# Reading a Two-Helix Binder Against Its Target

A phenylalanine ring on the outside of a helix is an unusual thing for a protein to leave exposed. The target here, a muconolactone isomerase domain-containing protein from Bacteroidota, has one at the centre of its binding site, with a methionine, a proline and an alanine close by. Around this greasy patch lie charged and polar residues, and a strand and loop form the far edge. How should a small binder fill such a surface?

The structures are models, and each verdict on binding is computed from them, not measured at a bench.

Target sequence: MKRVQVNIINYLNKITNLQELMPKEFAVVGQWKEQGILEHLYVKDDNTGAFLVFKDTDEARVKELISTLPMFKYFDNVVYSSTEMQF

Starting binder sequence: SLWIELFRAAQPLYDRYMRALREAAESGELDPDVEEELERGFEEAARRELNEILERDRRRRRRQQ

Computed backbone of the complex, before any changes:
Amino acid sequence: MKRVQVNIINYLNKITNLQELMPKEFAVVGQWKEQGILEHLYVKDDNTGAFLVFKDTDEARVKELISTLPMFKYFDNVVYSSTEMQF
Amino acid sequence: SLWIELFRAAQPLYDRYMRALREAAESGELDPDVEEELERGFEEAARRELNEILERDRRRRRRQQ
Repeated sequence: MKRVQVNIINYLNKITNLQELMPKEFAVVGQWKEQGILEHLYVKDDNTGAFLVFKDTDEARVKELISTLPMFKYFDNVVYSSTEMQF
Repeated sequence: SLWIELFRAAQPLYDRYMRALREAAESGELDPDVEEELERGFEEAARRELNEILERDRRRRRRQQ
């Protein structure tokens, strides 16, 4: 079963108006979860962003989705990995 | 971490918002205006909670300097 893994590098100190943007971002990723395309979201312990797992889709579609996030312009880096789930 | 605190604060507000959307949809009352009102309510409540966390964090950092 195919998955797209997304590692978002995002430093809090670079984001202005975080209290305005975070709820909007949360709503977008929440919609992806309700639609079933986002399987998991992990907030990294070291304050460097998040790791997401998408299912039933491909890397091109995931890049489109990630680019719509309200905080996208503040992301330091985004690494996409197309994977095949083994277990 | 501060990201985890922010996420944890927003989660129950989001859950409440999603419950309201589902209830409106199930009763046939969900239209674009209701969706917008519920979304705005979530965003405003979350903004308030997150601002309190951010203000507390800023005060703590100033005292450590």

The exposed ring is the target's F26; its neighbours are M22, P23 and A27. The binder lays two helices across them. Helix 1 runs from the target's strand residue V43 and loop residue N47, past F26, towards E34. Helix 2 covers P23, Q19 and E20. Each round applies its changes to the running best, which is replaced only when the new version is predicted to bind better.

## Round 1

The changes are W3L, G41E and R47K. Near the start of helix 1, the binder's W3 touches the target's L12, I15, L18, M22, N47 and M71. Its side chain hydrogen-bonds to the backbone of N10, and its own backbone to N47. On helix 2, G41 touches nothing, while R47 lies on Q19 and forms a salt bridge with E20. Sort the set into one of three bins: stronger binder, weaker binder, or no change.

Stronger binder, by prediction, so all three changes carry forward. L3 keeps L12, N47 and the backbone hydrogen bond, and gains V43 and G49. K47 keeps both of its partners, salt bridge included, and E41 still touches nothing. L3 makes fewer contacts than W3 did, so the contacts do not explain the gain, and the three changes cannot be separated.

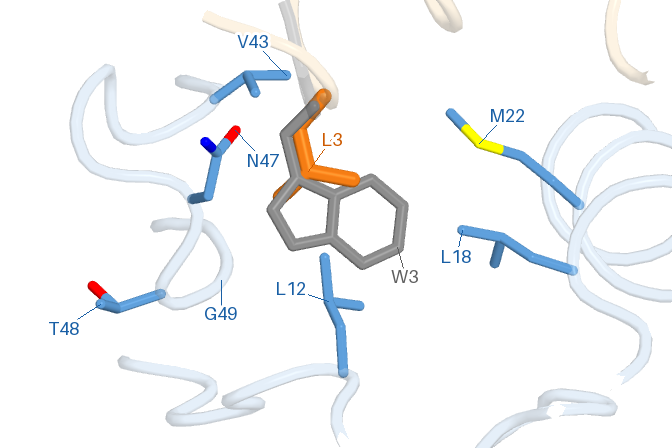
Close-up of W3L, with the old side chain gray, the new one orange and target residues including L12, M22, V43, N47 and G49 blue. These views use one predicted model apiece and draw its polar contacts as dashes; the discussion ignores those that don't recur across predictions.

## Round 2

The changes are Q11H, E37R, E39Y and L50I. The binder's Q11, on helix 1, touches the target's F26. On helix 2, E37 and E39 touch nothing, and L50 covers Q19, M22 and P23. Statement: this set would impair recognition of the target. True?

Not true; recognition is predicted to improve, and all four changes join the running best. H11 still meets F26, I50 keeps all three of its neighbours, and R37 remains free of the target. Y39 now reaches A27, and the side chain of Y14 gains a hydrogen bond to the backbone of Q31. The added tyrosine contact may help, though no variant tests it alone.

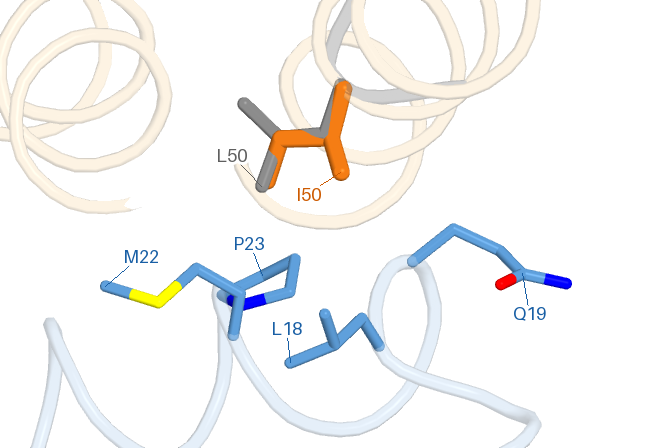
Close-up of L50I, old side chain gray and new one orange, with target residues L18, Q19, M22 and P23 blue.

## Round 3

The changes are L3A and F7D, both on helix 1. The binder's L3 touches the target's L12, V43 and G49, with a backbone hydrogen bond to N47. F7 sits deep in the greasy patch, against M22, F26, L41 and V43. Assess whether the pair damages binding to the target.

It does; predicted binding suffers badly, and the running best stays as it was. A3 keeps its backbone hydrogen bond but otherwise touches only N47, and D7 keeps only V43. H11 and Y14 also lose F26. Probably a negative charge is a poor replacement for an aromatic ring among nonpolar side chains, but L3A arrives with it and may share the blame.

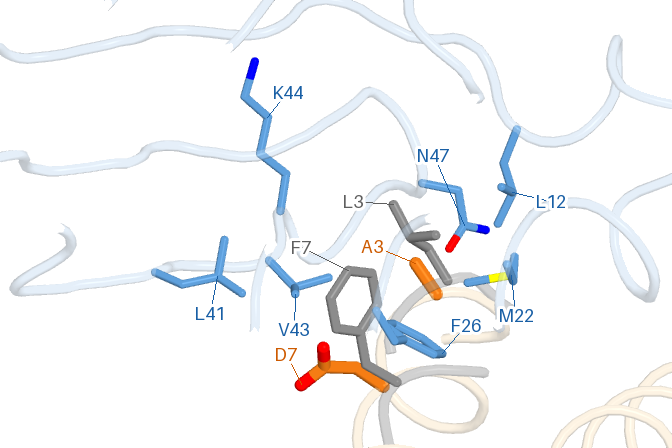
Close-up of L3A and F7D, old side chains gray and new ones orange, with target residues including L12, M22, F26, L41 and V43 blue.

## Round 4

The changes are M18S and K47W. Far along helix 1, the binder's M18 touches the target's E34. On helix 2, K47 touches Q19 and E20 and holds the salt bridge with E20. Should I expect this pair to boost binding?

No, expect no real change; the prediction is about level, and neither change is kept. S18 hydrogen-bonds to E34, and Y14 now does so too. W47 still covers Q19 but gives up E20 and the salt bridge. New polar contacts at E34 may offset that loss, which would suit an acidic residue.

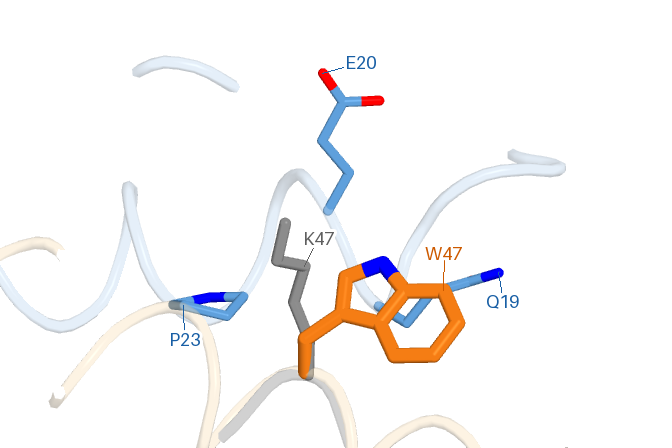
Close-up of K47W, old side chain gray and new one orange, with target residues Q19, E20 and P23 blue.

## Round 5

The changes are L3I, K47Y and L54F. The binder's L3 touches the target's L12, V43 and G49 and has its backbone bond to N47. K47 again holds Q19 and E20, and L54, further along helix 2, touches L18. Sort the set into one of three bins: stronger binder, weaker binder, or no change.

Weaker binder, and by a wide predicted margin; the running best is unchanged. I3 keeps L12, V43 and the backbone bond, trading G49 for N47. Y47 touches only Q19, F54 reaches both L18 and Q19, and R22 gains a salt bridge with E34. These contacts do not account for so large a drop. The lost salt bridge at 47 is a weak suspect, since K47W loses it too in a round that comes out level.

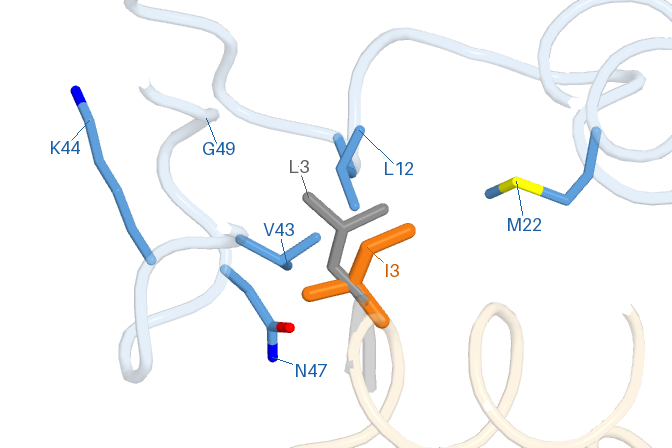
Close-up of L3I, old side chain gray and new one orange, with target residues including L12, M22, V43, N47 and G49 blue.

## Round 6

The changes are L6F, Y14Q and R22Q, all on helix 1. The binder's L6 touches the target's M22. Y14 lies along F26, A27 and G30, and its side chain hydrogen-bonds to the backbone of Q31. R22 touches nothing. Statement: this set would impair recognition of the target. True?

True, recognition is predicted to be impaired, and severely; nothing carries forward. F6 gains L18 beside M22, and Q22 stays idle. Q14 touches only F26, with a hydrogen bond to that residue's backbone. F7 loses M22 and H11 loses F26. Glutamine has no ring to lay on the patch, which may explain part of the fall.

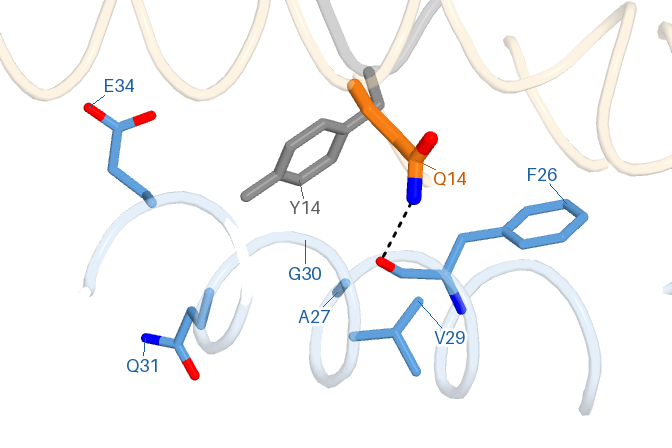
Close-up of Y14Q, old side chain gray and new one orange, with target residues including F26, A27, G30, Q31 and E34 blue.

## Round 7

The changes are A10L and E43L. In the middle of helix 1, the binder's A10 touches the target's F26. Across from it on helix 2, E43 forms a salt bridge with K24. Assess whether the pair damages binding to the target.

It doesn't; binding is predicted to improve, and both changes enter the running best. L10 now covers M22, P23 and F26. L43 gives up the salt bridge but rests against P23 and K24. L3 adds M22 and N47, while Y14 loses its bond to Q31. The likely reason is that larger nonpolar side chains cover more of this greasy surface, though the two changes are not tested apart.

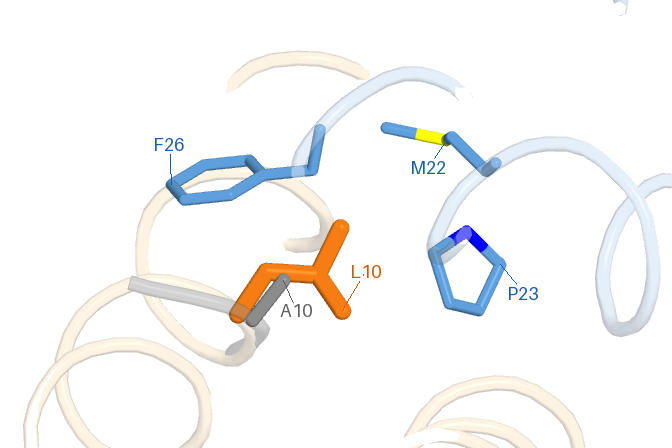
Close-up of A10L, old side chain gray and new one orange, with target residues M22, P23 and F26 blue.

## Round 8

The changes are I4V, Y39P and L43M. The binder's I4, early in helix 1, touches the target's V43 and D45. On helix 2, Y39 has only a faint contact with K24 and A27, and L43 covers P23 and K24. Should I expect this set to boost binding?

No, expect a decline; the model ranks it worse, and the running best stands. V4 keeps V43 but loses D45, P39 touches nothing, and M43 holds both of L43's neighbours. Valine is smaller than isoleucine, which may explain the lost contact at D45, but the proline could matter as much.

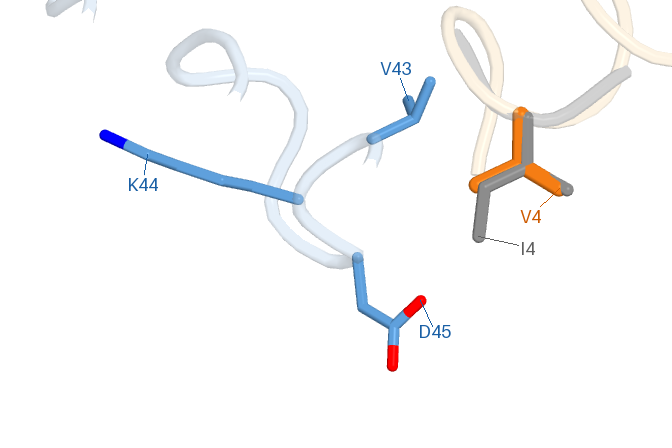
Close-up of I4V, old side chain gray and new one orange, with target residues V43, K44 and D45 blue.

## Round 9

The changes are L2K and F42R. The binder's L2, at the start of helix 1, offers a backbone hydrogen bond to the target's N47. F42, on helix 2, lies against P23. Sort the pair into one of three bins: stronger binder, weaker binder, or no change.

Weaker binder, by a large predicted margin, so neither change is kept. K2 keeps the backbone bond. R42 swaps its ring contact for a side-chain hydrogen bond to the backbone of P23, and L10 loses P23 as well. A charged side chain is probably a poor substitute for a ring beside proline, although L2K is not ruled out as a cause.

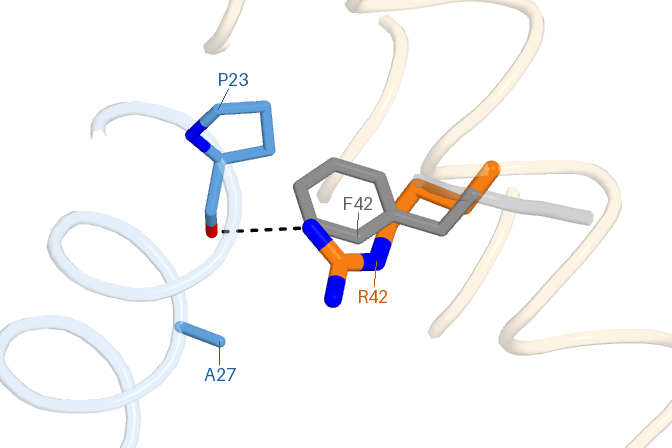
Close-up of F42R, old side chain gray and new one orange, with target residues P23 and A27 blue.

## Round 10

The changes are L2T, F7I and Y14Q, all on helix 1. The binder's L2 gives its backbone bond to the target's N47, F7 touches M22, F26 and V43, and Y14 covers F26, A27 and G30. Statement: this set would impair recognition of the target. True?

True, recognition is predicted to be impaired, and the running best remains. T2 touches nothing. I7 loses M22, and Q14 loses A27 while hydrogen-bonding to the backbone of F26. A new salt bridge between the binder's D15 and the target's K33 does not rescue the set. Isoleucine is smaller than phenylalanine and has no ring, which may be why M22 is lost.

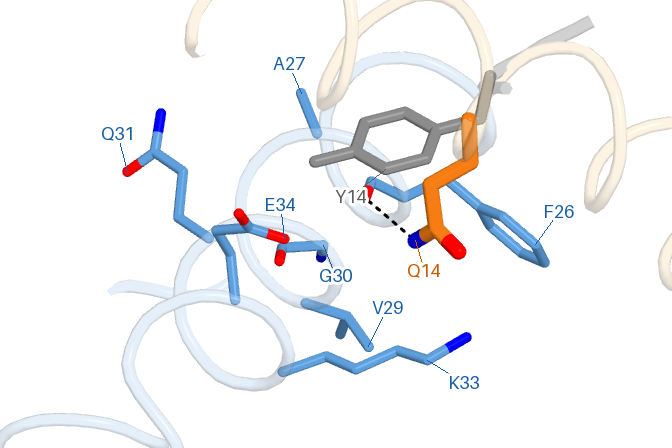
Close-up of Y14Q, old side chain gray and new one orange, with target residues including F26, A27, G30, K33 and E34 blue.

## Round 11

The changes are K47R, I50M and N51S, all on helix 2. The binder's K47 holds the target's Q19 and E20, with its salt bridge to E20. I50 covers Q19 and P23, and N51 touches Q19. Assess whether the set damages binding to the target.

It doesn't; binding is predicted to be about stable, and the running best is left alone. R47 still touches Q19 and E20, though without the salt bridge. M50 adds L18 and M22, and S51 only grazes Q19. Methionine is long and nonpolar, so its extra coverage may balance the small losses.

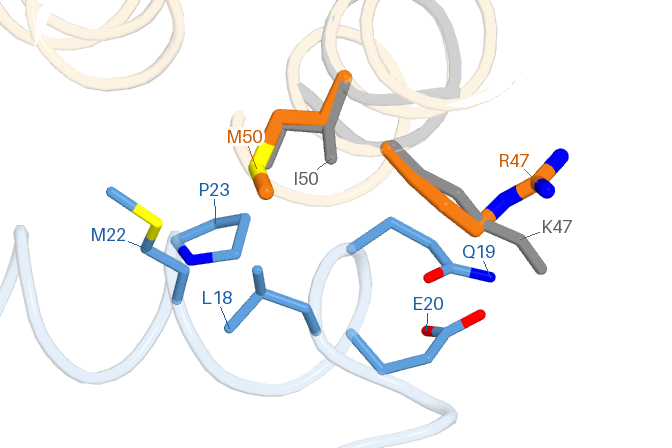
Close-up of I50M and K47R, old side chains gray and new ones orange, with target residues L18, Q19, E20, M22 and P23 blue.

## Round 12

The changes are F7V, L10F and N51G. The binder's F7 touches the target's M22, F26 and V43, L10 covers M22, P23 and F26, and N51 touches Q19. Should I expect this set to boost binding?

No, expect a decline; the prediction is worse, and no change carries forward. V7 reaches only V43, F10 keeps all three of its neighbours, and G51 hardly meets Q19. Y14 gains hydrogen bonds to the backbones of G30 and Q31, yet the set still falls. Valine is probably too small to do the work of F7.

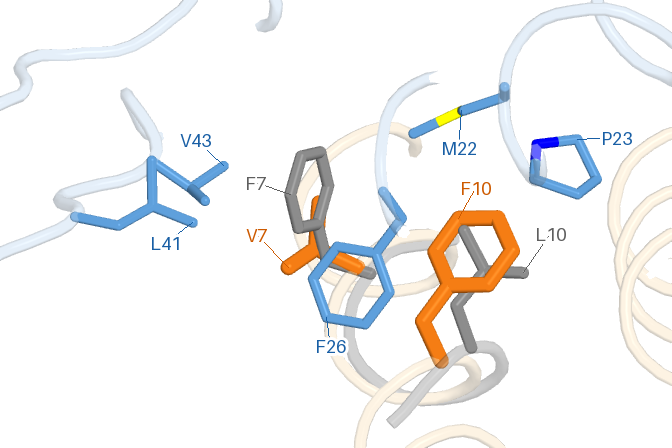
Close-up of L10F and F7V, old side chains gray and new ones orange, with target residues M22, P23, F26, L41 and V43 blue.

## Round 13

The changes are L3I, I4L, L10M and L43I. The binder's L3 touches the target's L12, M22, V43, N47 and G49, plus its backbone bond to N47. I4 touches V43 and D45, L10 covers M22, P23 and F26, and L43 covers P23 and K24. Sort the set into one of three bins: stronger binder, weaker binder, or no change.

Weaker binder, by prediction; the running best holds. I3 loses M22 and G49, and M10 keeps only F26. L4 and I43 keep every neighbour. Leucine and isoleucine are equally large and greasy, so side-chain shape may matter at position 3, with L10M as another possible cause.

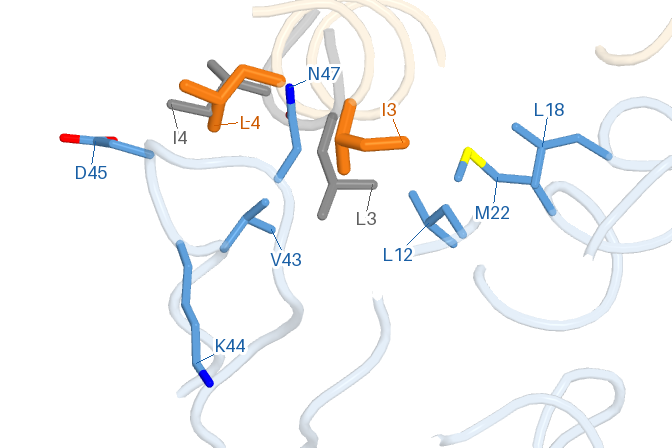
Close-up of L3I and I4L, old side chains gray and new ones orange, with target residues including L12, M22, V43, D45 and N47 blue.

## Round 14

The changes are F7Y, L10W and L54F. The binder's F7 touches the target's M22, F26 and V43, L10 covers M22, P23 and F26, and L54 only brushes L18. Statement: this set would impair recognition of the target. True?

True, recognition is predicted to be impaired, and heavily; all three changes are dropped. Y7 loses M22 but gains L41, W10 keeps only F26, and F54 settles on L18. L3 loses L12 and M22, and F42 loses P23. Tryptophan is much bulkier than leucine, so crowding is a plausible reason.

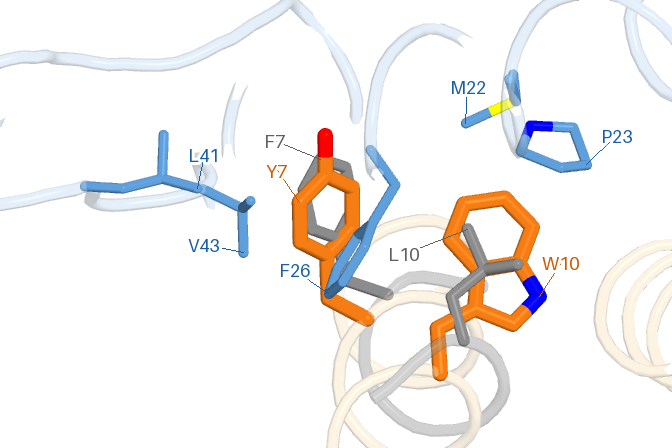
Close-up of F7Y and L10W, old side chains gray and new ones orange, with target residues M22, P23, F26, L41 and V43 blue.

## Round 15

The changes are S1I, L6N and F7Y. In the loop before helix 1, the binder's S1 hydrogen-bonds to the target's N47 and, through its side chain, to the backbone of D45. L6 touches M22, and F7 touches M22, F26 and V43. Assess whether the set damages binding to the target.

It does; predicted binding suffers, and the running best stays. I1 has only a slight contact with N47. N6 and Y7 keep all their neighbours, but L3 loses L12. The backbone bond to N47 passes from L2 to I4. Isoleucine's side chain cannot hydrogen-bond, which may explain part of the loss.

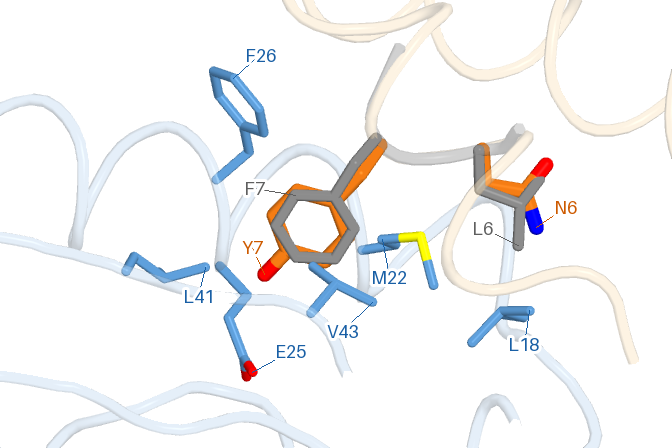
Close-up of F7Y and L6N, old side chains gray and new ones orange, with target residues including L18, M22, F26, L41 and V43 blue.

## Round 16

The changes are L3R, F42I and I50V. The binder's L3 touches the target's L12, M22, V43, N47 and G49 and has its backbone bond to N47. F42 lies on P23, and I50 covers Q19 and P23. Should I expect this set to boost binding?

No, expect a steep decline; the running best is unchanged. R3 hydrogen-bonds to N10, side chain and backbone, but loses M22 and N47. I42 touches nothing, while V50 gains M22. S1 loses D45, and L2 loses its backbone bond. A positive charge probably sits poorly where leucine met mostly nonpolar neighbours, though F42I may also contribute.

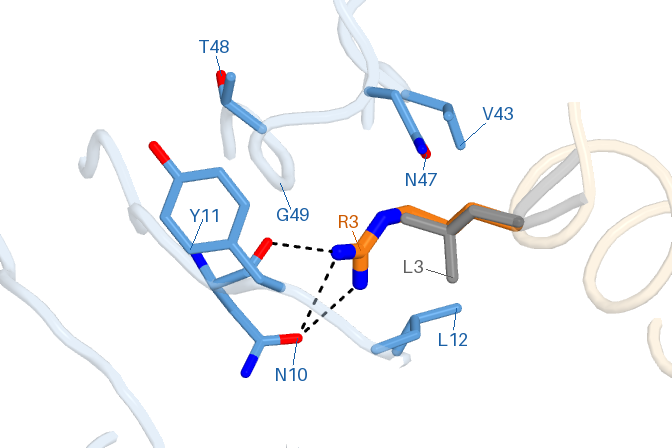
Close-up of L3R, old side chain gray and new one orange, with target residues including N10, L12, V43, N47 and G49 blue.

## Round 17

The changes are S1A, M18V and F42Q. The binder's S1 hydrogen-bonds to the target's N47 and to the backbone of D45. M18 touches E34, and F42 lies on P23. Sort the set into one of three bins: stronger binder, weaker binder, or no change.

Weaker binder, by a large predicted margin, and nothing is kept. A1 still touches D45 but makes neither hydrogen bond. V18 keeps E34, and Q42 has only a trace of contact with P23. Alanine lacks serine's hydroxyl, which likely explains the lost bonds, but not how much of the drop they cause.

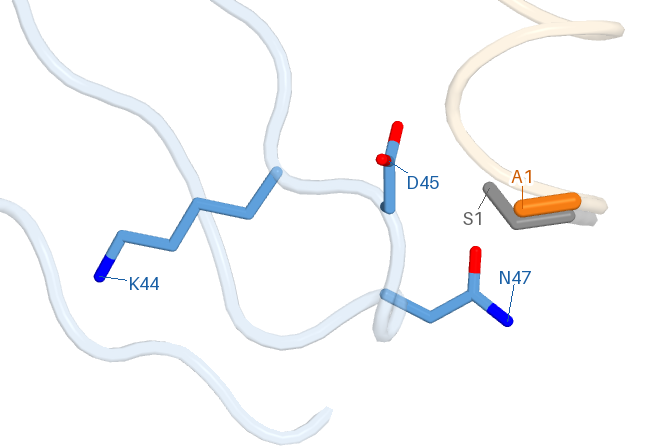
Close-up of S1A, old side chain gray and new one orange, with target residues K44, D45 and N47 blue.

## Round 18

The changes are L3V, F42W, L43H and K47E. The binder's L3 touches the target's L12, M22, V43, N47 and G49, with its backbone bond to N47. F42 lies on P23, L43 covers P23 and K24, and K47 holds Q19 and the salt bridge with E20. Statement: this set would impair recognition of the target. True?

True, recognition is predicted to be impaired, and the running best survives. V3 loses M22 and G49. W42 gains F26, and H43 adds E20, with a side-chain hydrogen bond to its backbone. E47 touches only Q19. Two acids repel, so E47 opposite E20 is a likely part of the problem.

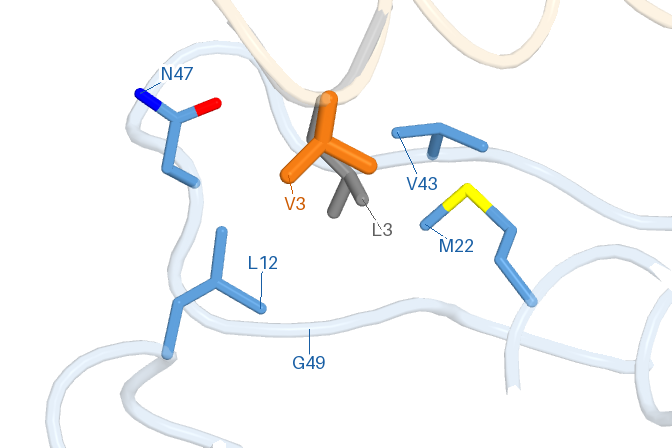
Close-up of L3V, old side chain gray and new one orange, with target residues L12, M22, V43, N47 and G49 blue.

## Round 19

The changes are Y14W and F42L. The binder's Y14 covers the target's F26, A27 and G30, and F42 lies on P23. Assess whether the pair damages binding to the target.

It does; predicted binding suffers, and the running best stands. W14 keeps its three neighbours and adds Q31, but L42 touches nothing. L10 loses P23 too, while Y39, I50 and L54 each gain a contact. Leucine is greasy but has no ring, so the lost contact at P23 may outweigh those gains.

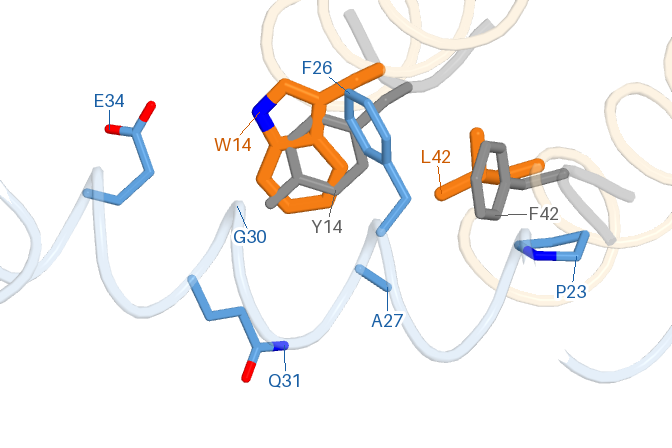
Close-up of Y14W and F42L, old side chains gray and new ones orange, with target residues including P23, F26, A27, G30 and Q31 blue.

## The design that remains

The overall best is the version from round 7. It carries W3L, G41E, R47K, Q11H, E37R, E39Y, L50I, A10L and E43L, and is predicted to bind far better than the start.

Final binder sequence: SLLIELFRALHPLYDRYMRALREAAESGELDPDVEERLYREFLEAAKREINEILERDRRRRRRQQ

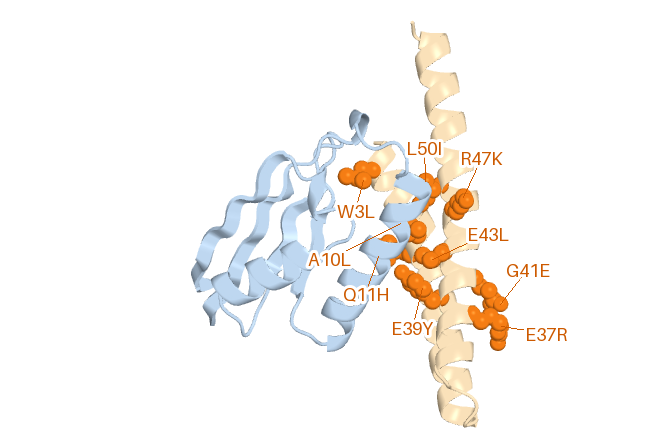
The whole final complex, target pale blue and binder pale orange, with the side chains that differ from the start shown as orange spheres.

## What this target wants from a binder

The predictions favor a greasy centre with a few polar contacts at its rim. Every round joins several changes, so each lesson below is a leaning, not a proof.

The core is the binder's L3, F7, L10 and F42, facing the target's L12, M22, P23, F26 and V43. At position 3, leucine is favored; alanine, isoleucine, valine and arginine all appear in sets that fall. At 7 and 42, phenylalanine is favored. Smaller, polar or charged replacements all sit in losing sets, as do tyrosine at 7 and tryptophan at 42. At 10, leucine arrives with a gain, while methionine, phenylalanine and tryptophan accompany losses. Y14 is best left as an aromatic that lies along F26, A27 and G30, since both glutamine and tryptophan come with declines.

Position 43 seems to want leucine over P23 and K24, even at the cost of a salt bridge. At the rim, S1 suits D45 and N47 through hydrogen bonds, and both nonpolar replacements fall in losing sets. Position 47 is more forgiving: lysine, arginine and tryptophan all appear in sets that hold level or gain, but glutamate faces the target's E20 and is best avoided. Position 50 accepts isoleucine or methionine.

Above all, the predictions advise against placing charge in the greasy centre, and against assuming that a new hydrogen bond repays a lost nonpolar contact. They also warn that kept contacts do not guarantee kept binding: several sets fall further than their contacts explain.